The target is the large ribosomal subunit protein uL10 from Zymomonas mobilis: MERAQKVELVAGLKSAFAEAGVIVVTRNLGLTVAQSTVLRSKMREAGASFKVAKNKLTRIAVEGTPQAPLSDLLTGPTAIATSADPVAAAKVAVEFAKTNKKLEIVGAVMGTTLLDIAGVQALAELPSLDELRGKIVGLISAPATKIAQTIQAPAGQLARVFGAYAAKDAA

The starting binder is this nanobody: QLQLVESGGGLVQAGGSMRLSCAASRNSDYAYLGWHRQAPGKQRELVAKIVLGRIDYADSVKGRFTISRDNTKNTVYLQMNSLKVEDTAVYYCAAIEADPRQLYWGQGTQVTVSS

Modelled complex:
């Protein structure tokens, strides 16, 4: 790979990382071309980017940035999933890994925070912003999420609010 | 910064019971509340979770463990019954606030189950 191509690849990684709400590191343990194509398609559908890059180039891209802890995850043949939504890339990766054990989730960085596999799995349990917005629009276009966040109610009270919306929707 | 402090761990004989507590430093809308554990040489794994009101358990603890929350005390509990040696681990409380979506972990509390 020529020096000019390496410079361009690093610049592309830096741009993607600057816009990312989450950077998920995965490892390919034997995915077929068809399986890899499905994974890339699911990432694209969720608004995420999936890119294979040499660990050395990725380390250069994060040097001196808040996302420098990502370097601790870069061992073996890795691929990087990023999304502006902090849930989207994690959710696709976790769901794909449930049905295909040849994709290994190494960890992630969210902001400056390094997440292990358990943290990535916890993050993936949440609805994405698009999923949450779809539910709210379907109810009455009320800003229910903003109201709950503004009130800062206990988790039980938040669950009652979402339950009320679900009951309306069911009726 | 949200702080999570676990307590209630210790030594217990197999077949015994123990209750863990996790105190949160503020009242908040939590989208995710969970208990995880890490045995020596293993990755941290889910034990129990509350996600937008829905409770789920790992298969290995169903029927023996119960997660609950006291909304008035900002405290999440894990009641552990019929404990087995395999339950020996450091137990961590985890939380994700609804906004901003940031993951927080407690420092962990050791649970040791002796035969």
């Amino acid at each position: 790979m020529e020096r000019a191509q390496k410079v361009e690849l690093v610049a592309g990684l830096k741009s993607a990382f600057a816009e990312a709400g989450v950077i998920v590191v995965t490892r390919n343990l034997g995915l077929t071309v068809a399986q890899s194509t499905v994974l890339r398609s699911k990432m694209r559908e969720a608004g995420a980017s999936f890119k294979v890059a040499k660990n050395k180039l990725t380390r250069i891209a994060v040097e001196g940035t808040p996302q420098a802890p990502l370097s601790d995850l870069l061992t073996g043949p890795t691929a990087i999933a990023t999304s502006a939504d902090p849930v989207a890339a994690a959710k696709v990766a976790v769901e794909f890994a449930k049905t295909n054990k040849k994709l290994e989730i190494v960890g992630a960085v969210m902001g400056t925070t390094l997440l292990d596999i358990a943290g990535v799995q916890a993050l993936a349990e949440l609805p994405s912003l698009d999923e949450l917005r779809g539910k709210i629009v379907g109810l009455i276009s009320a800003p229910a999420t903003k109201i709950a966040q503004t009130i800062q109610a206990p988790a039980g009270q938040l669950a009652r609010v979402f339950g009320a919306y679900a009951a309306k929707d069911a009726a | 910064q949200l702080q999570l402090v676990e307590s209630g761990g210790g030594l217990v004989q197999a077949g015994g019971s123990m209750r863990l507590s996790c105190a949160a430093s503020r009242n908040s809308d939590y989208a995710y509340l969970g208990w995880h554990r890490q045995a020596p040489g293993k990755q941290r794994e889910l034990v129990a979770k509350i996600v937008l009101g829905r409770i789920d358990y790992a298969d290995s603890v169903k029927g023996r463990f119960t997660i609950s929350r006291d909304n008035t005390k900002n405290t999440v509990y894990l009641q552990m019954n019929s404990l087995k040696v395999e339950d020996t681990a450091v137990y961590y409380c985890a939380a994700i606030e609804a906004d901003p979506r940031q993951l927080y972990w407690g420092q962990g509390t050791q649970v040791t189950v002796s035969s």

The site centers on a target helix carrying A118, G119, A122 and E125, flanked by a strand with T113 and L115 and loops with V87, D116, L126 and P127. The nanobody covers the nonpolar surface with A31 and Y32 in CDR1, L52 in CDR2, I96, R101 and L103 in CDR3, and framework W105. Its R44 and K49 form salt bridges with target D116 and E125, respectively. Numbering runs sequentially along each chain, with no antibody scheme.

All structures and binding changes here are computed predictions, with no measurement to confirm them. Each mutant is built on the template, meaning the best design so far.

What does Y30F/L52I do to the starting nanobody? Predicted binding is essentially unchanged. Position 30 makes no lasting contact with or without its hydroxyl. I52 keeps leucine's contact with target P127 and, in a shifted pose, adds a backbone hydrogen bond to target Q157, but this brings no clear advantage.

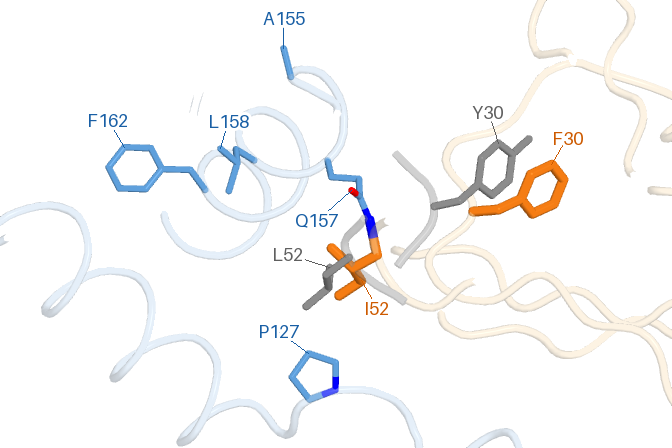
Y30F/L52I near target P127 and Q157, with old side chains gray, new ones orange and target residues blue. Each close-up shows one of several predicted models, with close polar atoms joined by dashes; the text goes by what most predictions agree on, which may be fewer bonds.

How about two tyrosines in CDR3, D99Y/R101Y? The modelled interaction stays about level. Y101 spreads beyond arginine's contact with target V87 to P86, M110, L123 and L126, while the previously unengaged position 99 meets target P154 and A155. The pose moves, and the contacts don't explain why a wider footprint earns nothing.

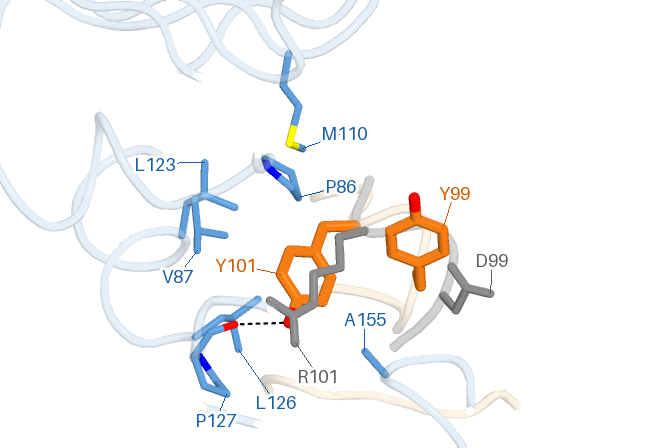
D99Y/R101Y with target P86, V87, M110, L126 and A155.

What comes of N27V/L103Y, in CDR1 and CDR3? It is a predicted loss. Position 27 stays off the target, while Y103 still rests on target L115 and G119 and adds a backbone hydrogen bond to T113. But the binder shifts, losing packing against target A122 and E125 and bringing its own E45 near target D169. Lost packing and charge repulsion may both contribute.

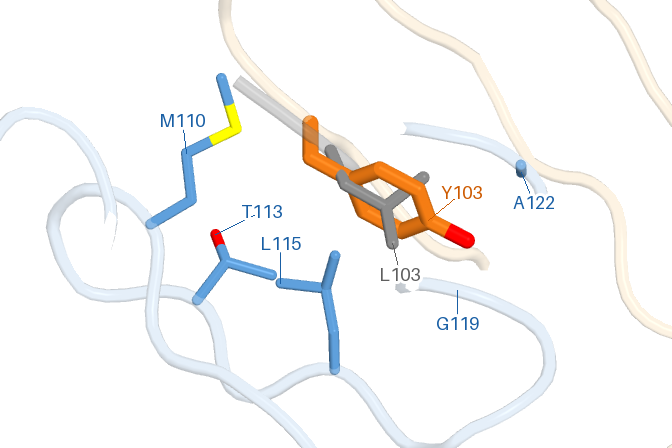
L103Y by target T113, L115 and G119, with the old binder laid onto the new pose.

Does S28L in CDR1 matter? It is computed to be probably unfavorable. Neither side chain holds a contact, but the pose changes and binder R101 loses both target V87 and its hydrogen bond to the P127 backbone. Any cost seems to be indirect.

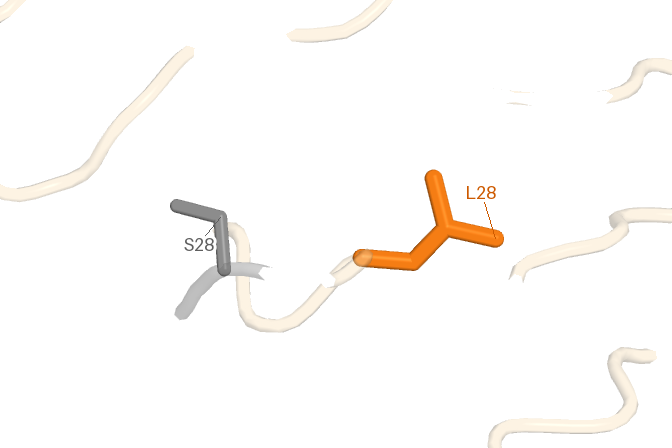
S28L with the old binder overlaid on the new pose and no target residue close enough to draw.

What happens with the CDR1 pair D29Y/Y32N? The predicted loss is large. D29 had no steady partner, whereas Y32 lay against target A122 and E125, a surface the smaller asparagine may cover poorly. The mutant cannot be placed reliably on the target, though, and neither mutation can be blamed alone.

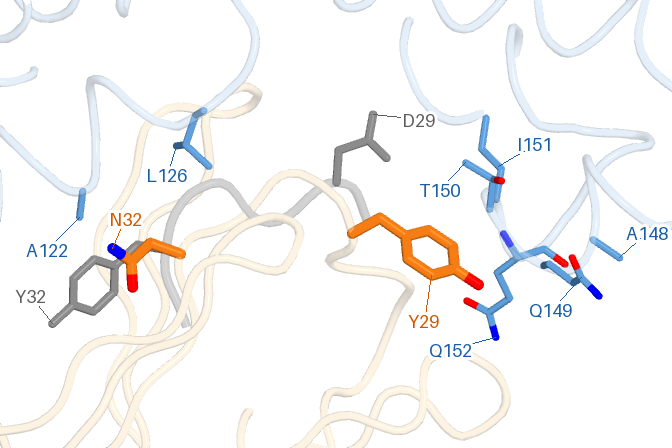
D29Y/Y32N with target A122, L126 and A148 to Q152, the old binder overlaid on the new pose.

And R101Y by itself? The modelled interaction gets stronger, and this mutant becomes the template. Tyrosine keeps arginine's contact with target V87 and a hydrogen bond to the P127 backbone, then adds P86 and L126. An uncharged ring plausibly suits this nonpolar patch better, while still offering a hydrogen bond donor. The pose also adjusts, bringing binder D29 against target R160.

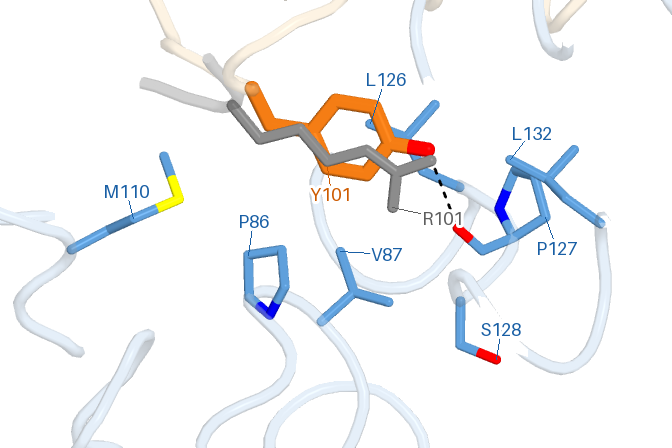
R101Y among target P86, V87, L126 and P127.

Where does G53I/Y101V lead? To no clear predicted change. V101 retains only target P86 and gives up the hydrogen bond. In CDR2, where glycine had merely grazed the target, I53 reaches target L139 and I147 in a shifted pose. New nonpolar packing in one loop may offset what the other surrenders.

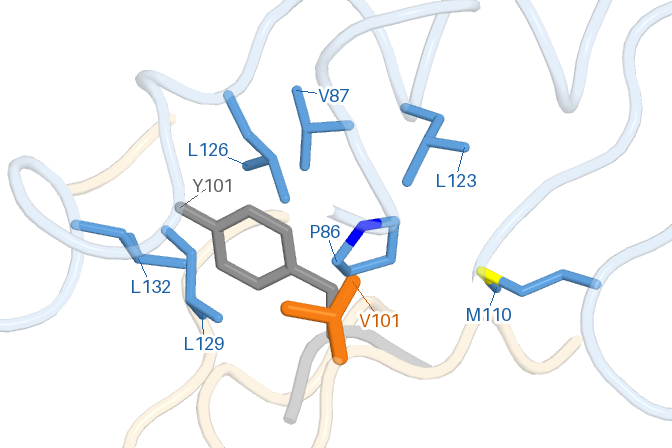
Y101V near target P86, V87 and L126, with the old binder superimposed on the new pose.

What about tyrosines in CDR2 and CDR3, L52Y/D99Y? The pair is computed to be roughly neutral. Y52 stays on target P127 and trades A159 for V161. Y99 leaves target G156 for L129 and Y165, hydrogen bonding to the latter. With the shifted binder also losing contacts to target R160 and E125, this looks like an even exchange.

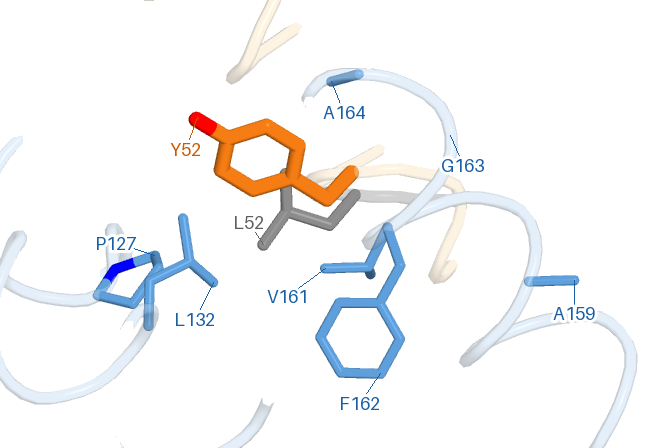
L52Y beside target P127, A159 and V161.

How does Y30F/D99Y fare? Predicted binding holds about steady. Position 30 again sits idle, while Y99 extends from target G156 to Q157 and R160 and hydrogen bonds to the Q157 backbone. Binder D29 loses its packing on that same arginine, so one contact may simply replace another.

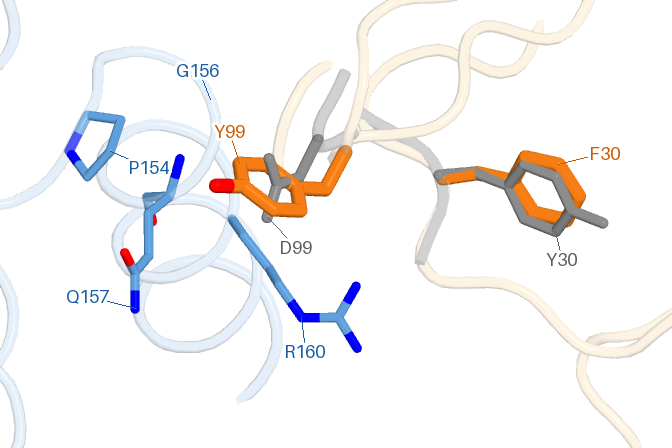
Y30F/D99Y with target G156, Q157 and R160, the old binder laid onto the new pose.

What is the effect of K49Y in CDR2? The modelled interaction gets much weaker. Lysine lay against target E125 and paired with its negative charge, which tyrosine cannot do. No trustworthy pose emerges for the mutant, but this single mutation suggests that the salt bridge is an anchor, or that a bulky ring does not fit here.

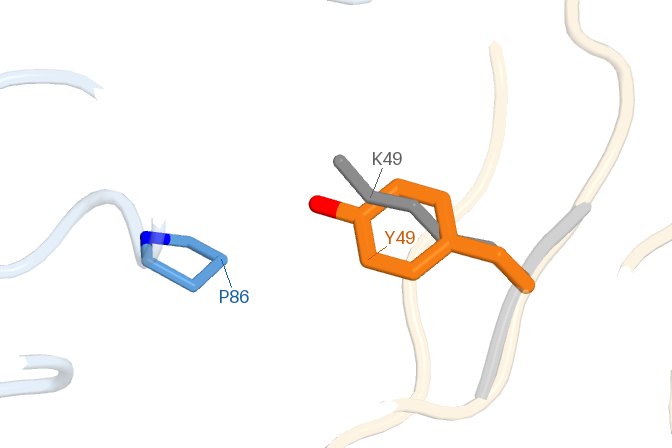
K49Y and target P86, with the old binder overlaid on the new pose.

What follows from I96S/D99H in CDR3? It is computed to be strongly unfavorable. Isoleucine spanned target A122 and L126, whereas the small, polar serine keeps only L126. H99 drops the contact with target G156, and the pose shifts. Thinner nonpolar packing at the center of the site is a plausible cause, although the two mutations are not separated.

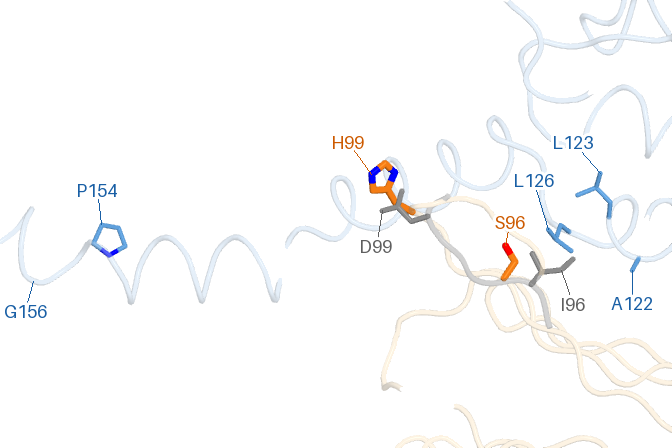
I96S/D99H with target A122, L126 and G156.

How does CDR2 take L52T/R54F? The result is a large predicted loss. T52 holds target P127 but lets go of A159, and F54 meets target K135 where arginine had only brushed A166. As the binder moves, its R44 loses the salt bridge to target D116. The cost could come from that rearrangement as well as from either side chain.

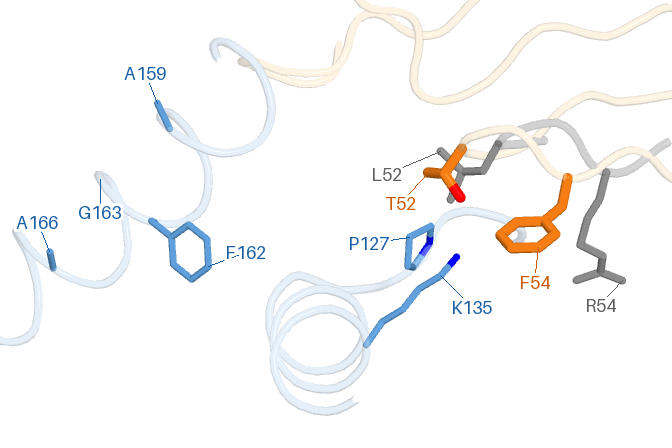
L52T/R54F with target P127, K135, A159 and A166.

Does G53Q in CDR2 make a difference? Hardly any is predicted. Glycine only skimmed target G163 and A166, while glutamine rests on A155 and hydrogen bonds to its backbone. The accompanying shift takes binder D29 off target R160, perhaps cancelling the benefit.

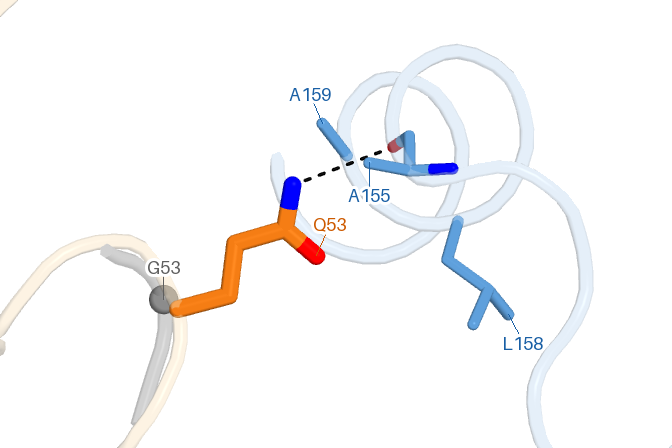
G53Q near target A155, L158 and A159, with the old binder superimposed on the new pose.

What about D29A/G53W, across CDR1 and CDR2? The modelled interaction weakens. Tryptophan finds a broad target surface including L139, F162 and Y165, but A29, though still touching target R160, cannot keep aspartate's salt bridge to it. Binder R44 also loses its bridge to target D116, and binder Y101 its hydrogen bond to target P127. These polar links may be worth more than the added packing.

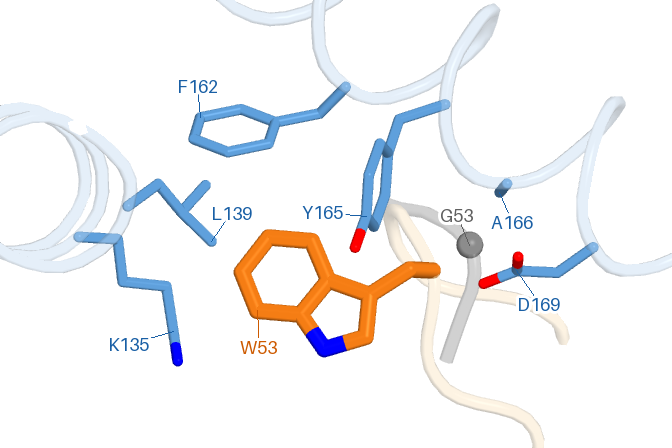
G53W against target K135, L139, F162 and Y165, with the old binder overlaid on the new pose.

What does D99Y/L103F do in CDR3? It gives a predicted gain, and both mutations join R101Y in the template. F103 keeps target L115 and G119, adds A122 and makes a backbone hydrogen bond to T113. Y99 leaves target G156 without finding a stable partner.

The contacts suggest that phenylalanine fills this nonpolar spot more fully, but it is never tested alone. The hydrogen bond is unlikely to be the whole story, since the unfavorable N27V/L103Y made it too.

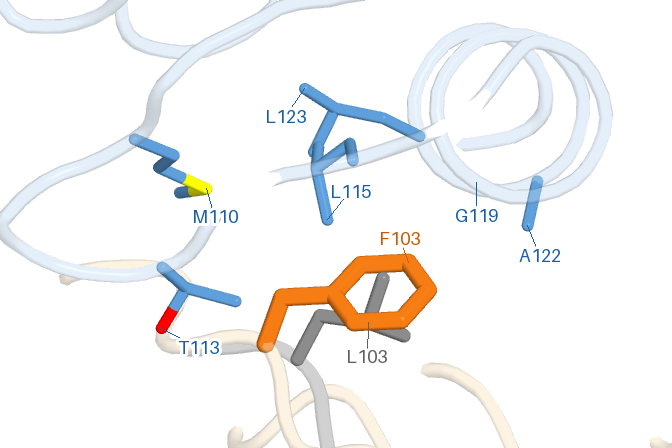
L103F among target T113, L115, G119 and A122.

How do two CDR3 leucines, Y99L/Y101L, compare? They come out about even in predicted binding, so the tyrosines stay. In a shifted pose, L99 finds target R133 and I136. L101 loses target V87 and the P127 hydrogen bond but picks up M110, L129 and L132. Wider hydrophobic contact appears able to make up the difference.

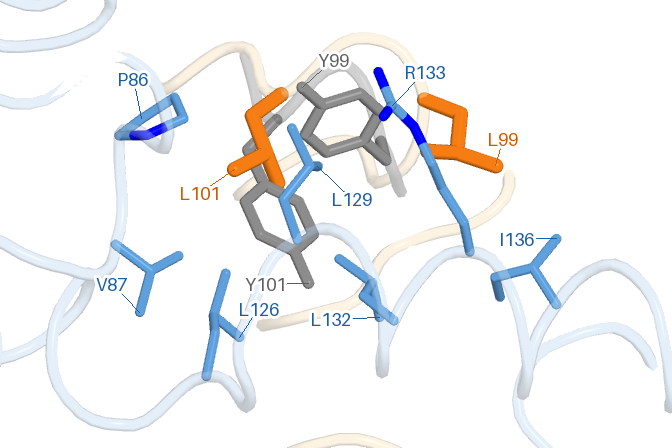
Y99L/Y101L with target P86, L129, L132, R133 and I136, the old binder laid onto the new pose.

What comes of L33H/A98S, in CDR1 and CDR3? It is computed to be favorable and becomes the template. Neither position makes a lasting target contact before or after. Yet binder Y99 now settles on target L129 and L132, and binder Y101 adds packing on target P127. The mutations may influence how CDR3 sits, but the contacts do not reveal how, or which one matters.

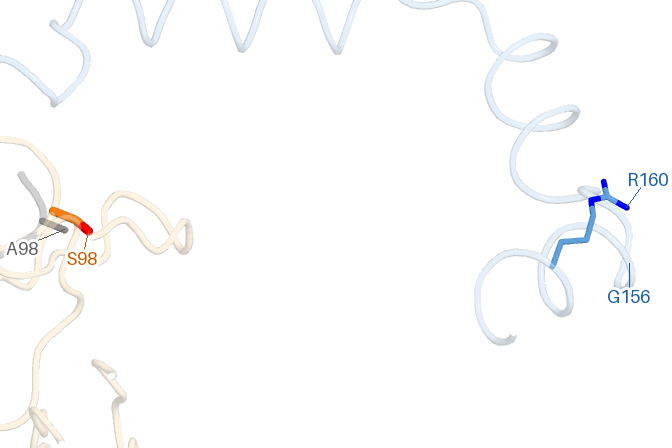
A98S with target G156 and R160.

The best design overall carries L33H/A98S/D99Y/R101Y/L103F, with a confidently modelled interface and a large predicted gain over the start: QLQLVESGGGLVQAGGSMRLSCAASRNSDYAYHGWHRQAPGKQRELVAKIVLGRIDYADSVKGRFTISRDNTKNTVYLQMNSLKVEDTAVYYCAAIESYPYQFYWGQGTQVTVSS

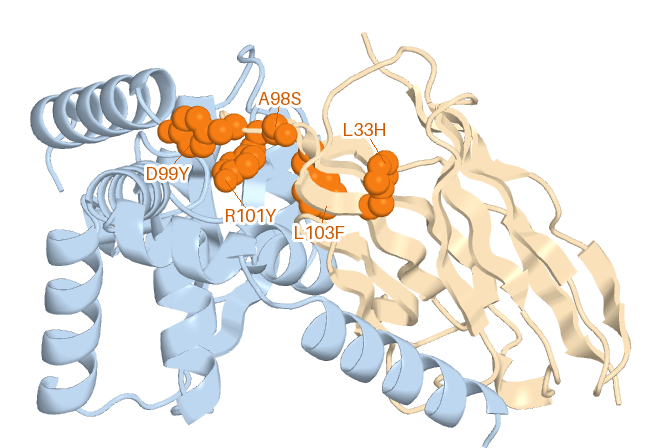
The final complex, with the target pale blue, the binder pale orange and side chains that differ from the start as orange spheres.

For this target, the predictions favor a hydrophobic CDR3 with positive charges nearby. Tyrosine at binder position 101 has the most direct support, covering target P86, V87 and L126 while hydrogen bonding to the P127 backbone. Valine and leucine hold level there when paired with other mutations. The favored design also has nonpolar I96 on target L123 and L126, F103 on L115, G119 and A122, aromatic Y32 on A122 and L126, and a hydrophobic position 52 on P127. Binder Y99 ends up against target P86, L129 and L132 with a hydrogen bond to D85, though its partners vary widely between mutants.

The predictions also favor keeping binder K49 opposite target E125, and binder R44 opposite target D116. They argue against K49Y and, on the less direct evidence of paired mutations, against small polar residues at binder positions 32, 52 and 96. Extra bulk at position 53 adds contacts without a predicted gain, so a wider footprint seems a poor trade whenever it disturbs the central packing or the salt bridges.